# Nanobody design against a single-stranded DNA-binding protein

The target is the single-stranded DNA-binding protein of a Bacillota bacterium: MNINNITIAGRLTNDPELTFIGDKGTPKATFKLAVNRIGTDKTDFVPVEVFGNQAENCEKYLVKGQVAGVTGSLRIDSWQKDGNWNSRTYVVASSVQFGNKPNGKQEETRDEEPETVPF

The binder starts as this nanobody, numbered sequentially along its chain: DVQLVESGGGLVQPGGSLRLSCAASGDTSIISVYGWYRQAPGKQRELVATIGRSGSTGYADSVKGRFTISRDNAKNTVYLQMNSLRPEDTAVYYCNAANFRGPGDPIDYWGQGTLVTVSS

A model of the two together, with the target as the first chain:
């Protein structure tokens, strides 16, 4: 049995960063989601990676403080550096839904309203 | 399908400049990333520069500050401005157009290449 699925929603803590990685120049967008724990004041900051066409859309349309929904897979990378184990836990998105922009916080007016995910 | 035709290659002295052009035709609306690659004789093809739909760019370390990728959407053409050319930049330069639907390998298209020779 192989089940690996994550569905989360929250607000971006930063504008997405777009880079082009690997020998094929694959677009990769990175950001973190602030996901509140139900019934607490605690927040989980979940790193999210998005690849390909969706990565470009995330960089173009998402901003810090905006709500987004992410469906994807949990990834844990582990490696040794100087004899010490390191790990990074993040979500590789299969889809991203764009939610509400931050309330009354935009100092820079966008020329157009954010739309539903264009995919 | 997408067709790519490169032009602008040639012989240039070290320190010189060239501007490569890549004219794209066909169903270009599906392309998310254009790139320039190069392959020197006996070596593996390497990525030189990329440009996405939003205009965001990426460069190999070996060409940062010397090469500039750009695009003209009206002409459906991608350019590589190459300044301060060195003998190690000698290669066949290929234009690539790619559609990245996910983290896997892209569906991509290649031009036939244009030769750049940097020699005194």
């Amino acid at each position: 049995m192989n089940i690996n699925n994550i569905t989360i929603a929250g607000r971006l803590t930063n504008d997405p960063e777009l880079t082009f990685i690997g020998d094929k120049g694959t677009p990769k967008a990175t950001f973190k989601l602030a996901v509140n724990r139900i019934g607490t004041d605690k927040t989980d900051f979940v790193p999210v990676e998005v690849f390909g066409n969706q990565a470009e859309n995330c960089e173009k349309y998402l901003v810090k403080g905006q709500v987004a929904g992410v469906t994807g897979s949990l990834r844990i990378d582990s490696w040794q550096k100087d004899g010490n184990w390191n790990s990074r836990t993040y979500v590789v998105a299969s889809s991203v839904q764009f939610g509400n922009k931050p309330n009354g916080k935009q100092e820079e007016t966008r020329d157009e309203e954010p739309e539903t995910v264009p995919f | 399908d997408v067709q790519l035709v490169e032009s602008g290659g040639g012989l240039v002295q070290p320190g010189g400049s060239l501007r490569l052009s890549c004219a794209a035709s066909g169903d270009t609306s599906i392309i998310s990333v254009y790139g320039w690659y190069r392959q020197a004789p006996g070596k593996q093809r390497e990525l030189v520069a990329t440009i996405g739909r939003s205009g965001s760019t990426g460069y190999a370390d070996s060409v940062k500050g010397r090469f500039t990728i750009s695009r003209d959407n009206a002409k459906n053409t991608v350019y590589l401005q190459m300044n301060s050319l060195r003998p190690e930049d000698t290669a066949v330069y290929y234009c690539n157009a790619a559609n990245f639907r996910g983290p896997g390998d892209p569906i991509d298209y290649w031009g036939q290449g244009t030769l750049v020779t940097v020699s005194s």

All structures here, and all reported gains, losses and ties, are computational estimates rather than measurements.

## First contacts in the three CDR loops

Q: The binder's S56, in CDR2, rests against target F20. What does S56T do?

A: It is computed to be favorable and enters the working design. Threonine keeps F20, reaches target L18 and hydrogen-bonds to target E59. Its methyl and hydroxyl probably suit a spot where hydrophobic side chains border an acid.

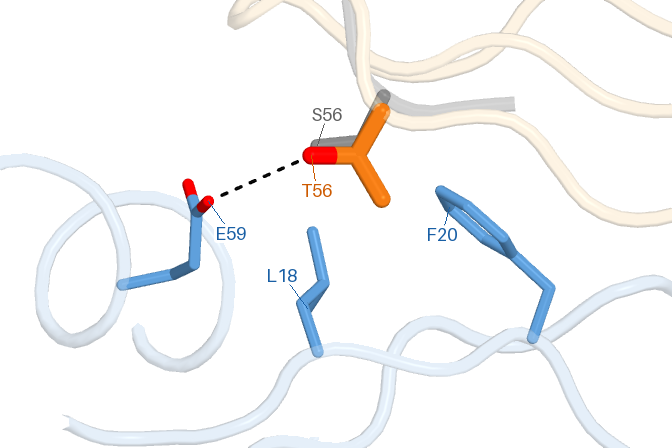
S56T with target L18, F20 and E59, showing the old side chain in gray, the new one in orange and the target in blue. These views use one predicted model apiece and draw its polar contacts as dashes; the text goes by what most predictions agree on, which may be fewer bonds.

Q: Binder S32 in CDR1 and N99 in CDR3 both hydrogen-bond to target N53. How does S32T/N99Y fare?

A: The pair is expected to help, and both substitutions are kept. T32 bonds to target E56, while Y99 lies against N53. That asparagine gains a hydrogen bond from binder R53 and loses a backbone one from binder F100. The benefit cannot be assigned to either substitution alone.

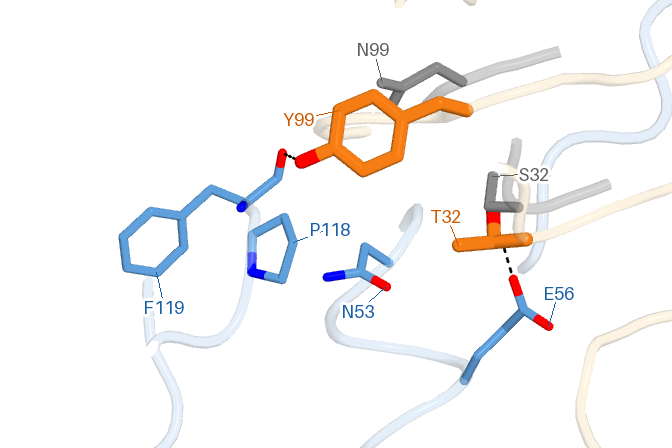
S32T/N99Y with target N53, E56, P118 and F119.

Q: In CDR3, binder F100 covers target K24, G25, T26, P27 and G52, and bonds backbone to backbone with target N53. What about F100W?

A: The variant is expected to be a much weaker binder and is dropped. Tryptophan loses K24, and although binder T32 gains contact with N53, the hydrogen bonds from binder R53 to N53 and binder T56 to target E59 disappear. The larger ring may nudge the whole interface out of position.

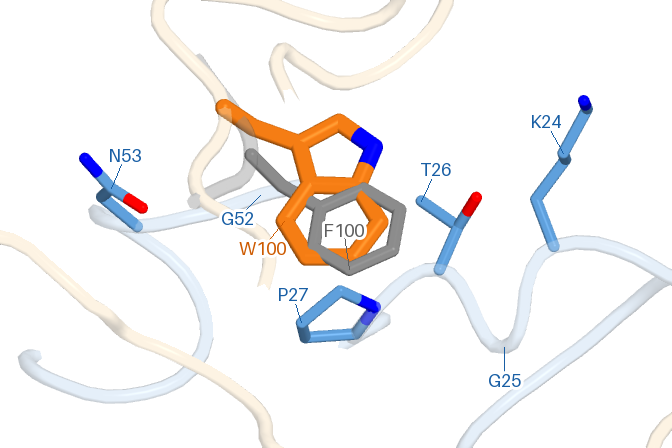
F100W with target K24 to P27, G52 and N53.

Q: In CDR2, binder R53 hydrogen-bonds to target N53 and N57, with a backbone bond to target E56. Its neighbor S54 bonds to target E59. What comes of R53K/S54G?

A: The design is far less likely to bind, by the model, and the pair is set aside. No reliable complex emerges. Lysine lacks arginine's fan of hydrogen-bond donors and glycine has no hydroxyl, so either could contribute.

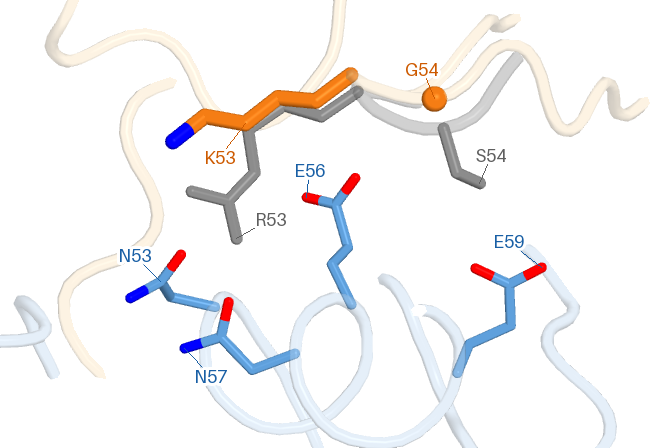
R53K/S54G laid onto the earlier pose, with target N53, E56, N57 and E59.

Q: Binder T56 touches target L18 and F20 and bonds to E59. What happens on reverting with T56S?

A: This is computed to be strongly unfavorable, so threonine stays. The binder shifts, serine retains only F20, and binder R53 loses its bond to target N53. The methyl seems to help seat the loop.

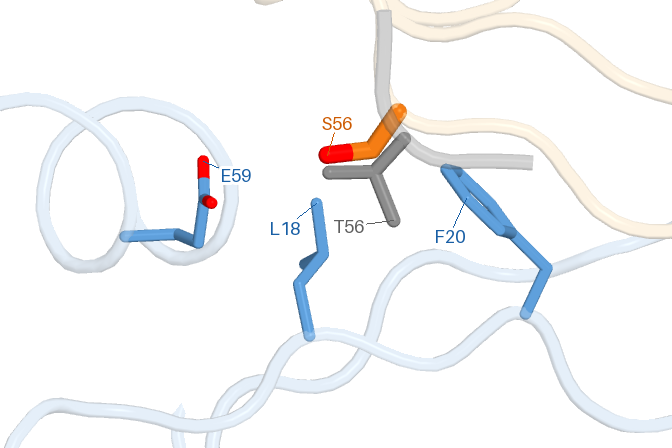
T56S with target L18, F20 and E59.

Q: Binder Y99 lies against target N53. What is the effect of Y99A?

A: It is expected to hurt badly and is discarded. The model cannot place the binder with confidence. The ring may support CDR3 as well as touch the target, though without a dependable structure that is a guess.

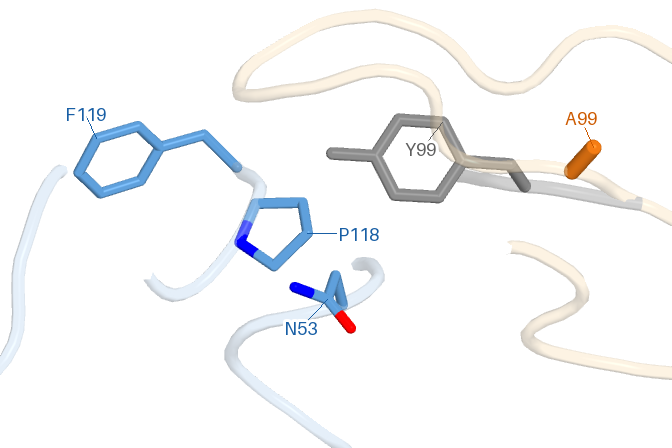
Y99A laid onto the earlier pose, with target N53, P118 and F119.

Q: Binder S54 hydrogen-bonds to target E59. How does S54G do alone?

A: By the model, this variant is less likely to bind, and serine remains. Glycine only grazes target E56, and binder T56 also loses its bond to E59. New contacts from binder T32 to target N53 and binder D105 to target K24 apparently fail to compensate. The loss is smaller than with R53K/S54G, suggesting that the lysine added harm there.

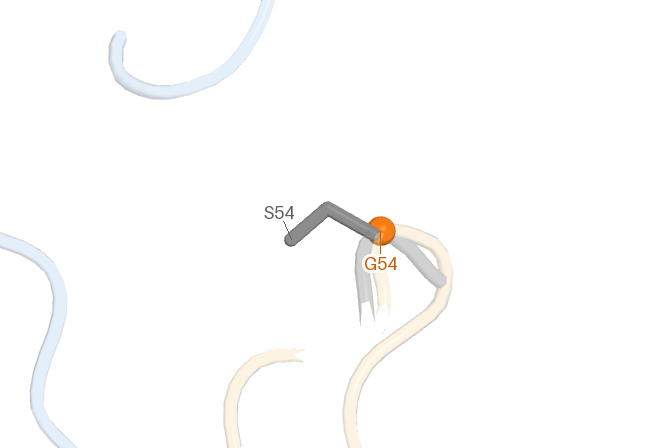
S54G, with the old binder laid onto the new pose and no target residue close enough to draw.

## Around the target's F20 and K24

Q: Binder T50, at the start of CDR2, sits against target F20. Where does T50P lead?

A: To a design expected to be a stronger binder, which becomes the working design. Proline touches the same F20, so the contacts alone do not explain the gain. Its rigid, nonpolar ring may fit the aromatic side chain better or steady the backbone.

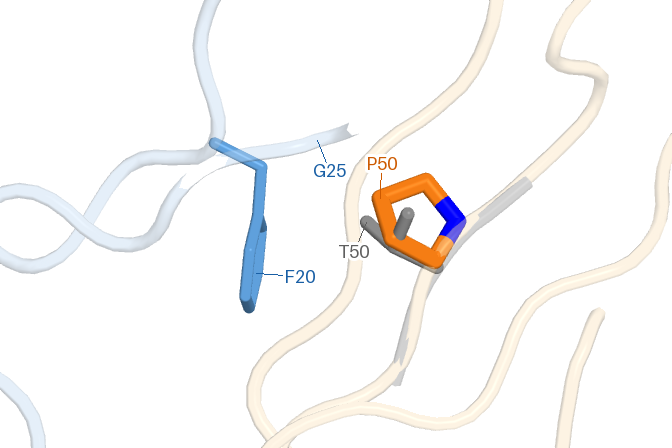
T50P with target F20 and G25.

Q: Binder D105, in CDR3, only brushes target K24. What does D105N change?

A: It is computed to be about neutral and is not adopted. Asparagine brushes K24 just as lightly, so the negative charge appears to contribute little.

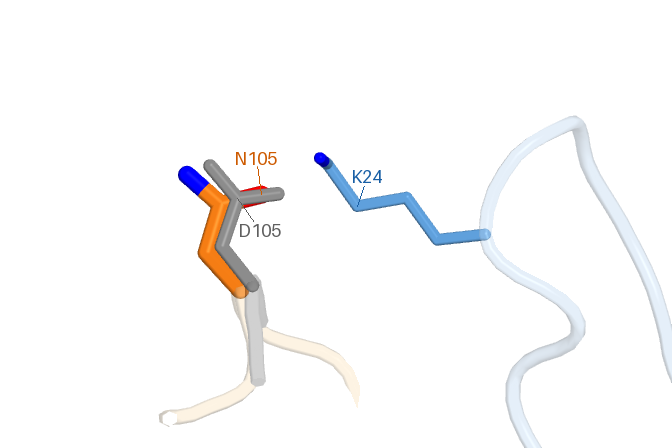
D105N with target K24.

Q: With P50 in place, binder T56 still contacts target L18, F20 and E59. How does T56S fare in this setting?

A: It is expected to hurt, though less than before, and is rejected. Serine holds F20 and this time keeps the E59 bond, but loses L18. That points to the methyl's packing as an advantage in itself.

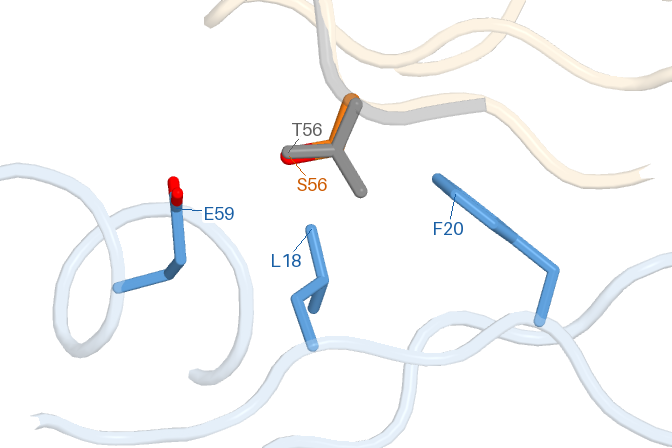
T56S with target L18, F20 and E59.

Q: Binder G52 skims target F20 and E56. Binder R53 bonds to target N53, N57 and E56, and also leans on E56. What follows from G52H/R53T?

A: The pair is computed to be highly unfavorable and goes no further. Histidine settles against target L18, F20 and E56, and binder T32 bonds to E56, but T53 has no lasting contact. The binder also loses V33's packing on target P27, Y37's bond to the target K24 backbone and S54's bond to target E59. Crowding by histidine, loss of arginine, or both could be responsible.

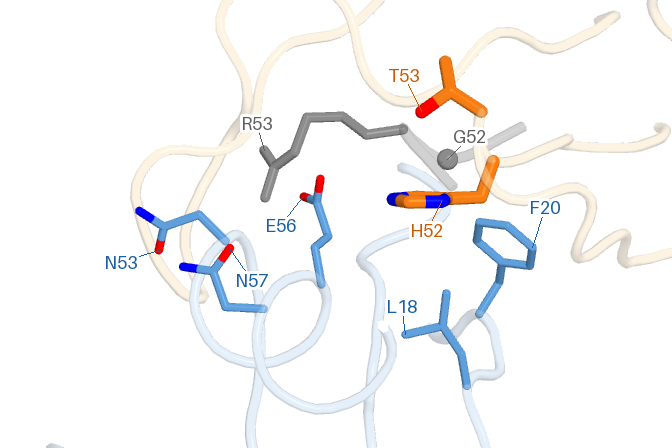
G52H/R53T with target L18, F20, N53, E56 and N57.

Q: Farther along the target surface, F51 meets the binder's CDR3 residue P103. What about P103K?

A: The variant is about as likely to bind, by the model, and the working design keeps proline. Lysine still lies against F51 but brings a positive charge near target R75. Its hydrocarbon stem probably stands in for proline, and any repulsion has little net effect.

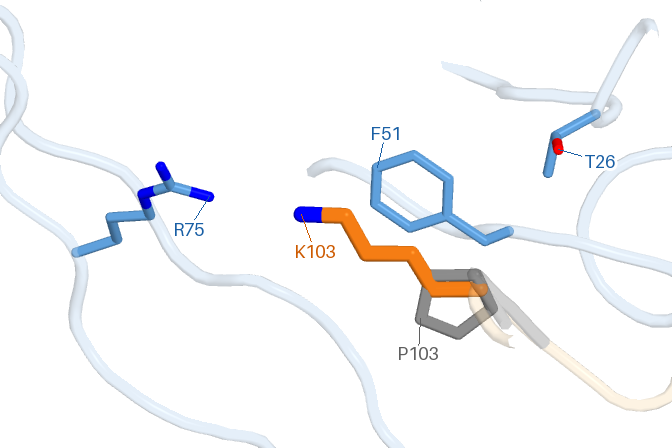
P103K with target T26, F51 and R75.

Q: Binder P50 rests on target F20. What does P50G do?

A: A far weaker binder is expected, with no trustworthy pose, so proline stays. Glycine removes the side chain and loosens the backbone. Either effect would fit the order seen here: proline, then threonine, then glycine.

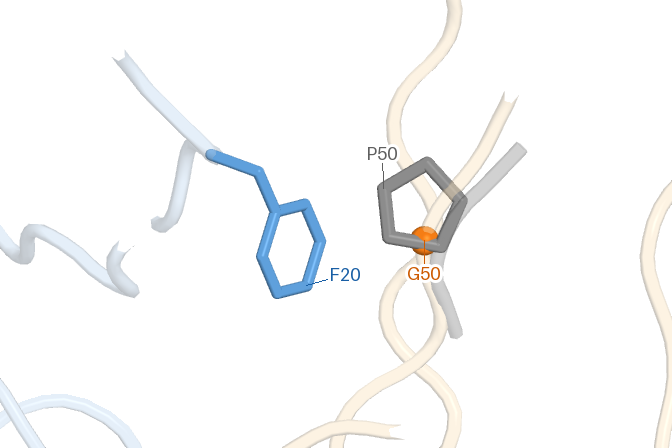
P50G with target F20.

## CDR3 and the target's K24 to P27 stretch

Q: Binder F100 spans target K24 to P27 and G52, with its backbone bonded to target N53. How does F100S turn out?

A: It is expected to hurt severely and is not kept. The backbone bond survives, but all the ring's packing is gone, and binder T32 moves from target E56 to N53. The hydrogen bond alone seems unable to anchor the loop.

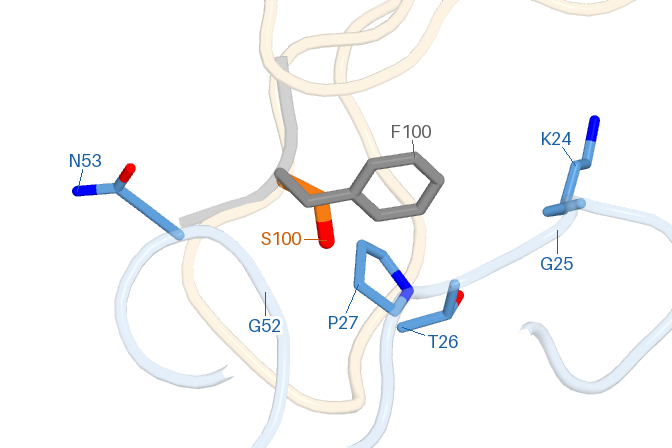
F100S with target K24 to P27, G52 and N53.

Q: Binder F100 covers that same patch, while binder P103 touches target F51. What results from F100E/P103M?

A: The model finds this design much less likely to bind, and it is abandoned. There is no credible arrangement to inspect. A charge in place of the ring is the likelier culprit, since position 103 tolerated lysine, but the two substitutions are not tested separately.

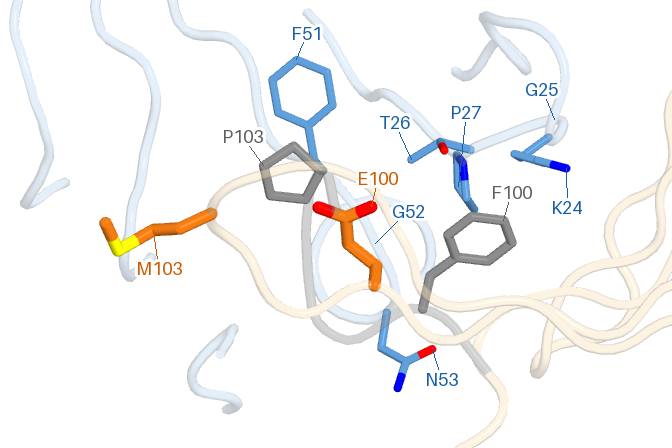
F100E/P103M with target K24 to P27, F51, G52 and N53.

Q: Binder P106 lies against target K24. What is the effect of P106D?

A: It is computed to be very unfavorable, and proline is retained. Aspartate forms a salt bridge with K24, yet binder F100 loses its backbone bond to target N53 and binder P103 leaves target F51. Proline probably holds CDR3 in a shape worth more than an exposed charge pair.

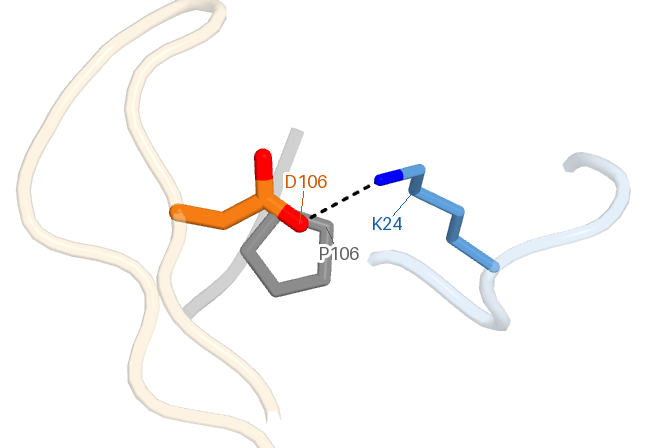
P106D with target K24.

Q: Binder F100 sits on target K24 to P27 and G52, and binder G102 lightly touches target T26, F51 and G52. How does F100T/G102A fare?

A: This variant is expected to be a much weaker binder and is left behind. T100 keeps only target G52 and the backbone bond to N53, A102 just grazes F51, and binder T56 loses its bond to target E59. The lost packing echoes F100S, though alanine may add a cost of its own.

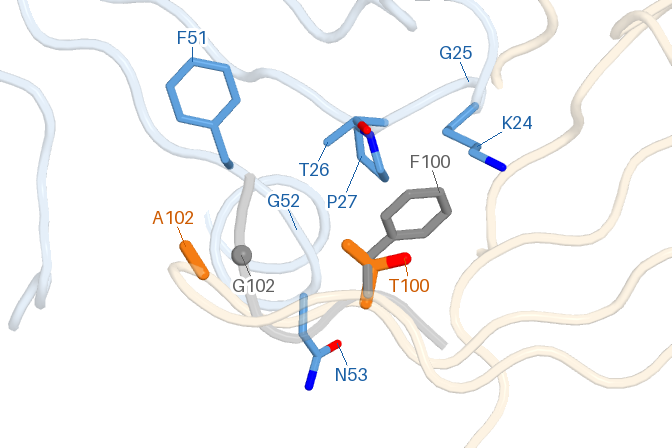
F100T/G102A with target K24 to P27, F51, G52 and N53.

## The interface as a whole

The best design carries S32T/T50P/S56T/N99Y. It has a confidently modelled interface and is far more likely to bind, by the model, than the starting nanobody.

Its sequence is: DVQLVESGGGLVQPGGSLRLSCAASGDTSIITVYGWYRQAPGKQRELVAPIGRSGTTGYADSVKGRFTISRDNAKNTVYLQMNSLRPEDTAVYYCNAAYFRGPGDPIDYWGQGTLVTVSS

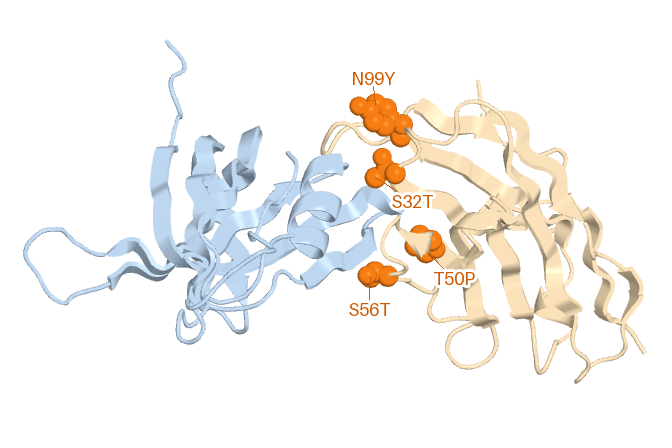
The final complex, with the target in pale blue, the binder in pale orange and the side chains that differ from the start as orange spheres.

The predictions favor nonpolar cover for target L18 and F20, supplied by binder V33, P50 and the methyl of T56. On the target's helix they favor hydrogen-bond donors: binder R53 for N53 and N57, and the hydroxyls of binder S54 and T56 for E59. Binder T32 rests against target E56, and binder Y37 bonds to the backbone of target K24.

In CDR3, the predictions favor phenylalanine at 100, lying across target K24 to P27 and G52, and proline at 106 against K24. Tyrosine at 99 is preferred to alanine, although it is not among the final model's main contacts. Positions 103 and 105 each tolerate the single substitution tried.

The predictions argue against enlarging or shrinking binder F100, putting glycine at 50 or 54, and trimming T56 to serine. Both variants lacking R53 also fare poorly, though each carries a second substitution. Even a new salt bridge is disfavored here when it comes with the loss of existing CDR3 contacts.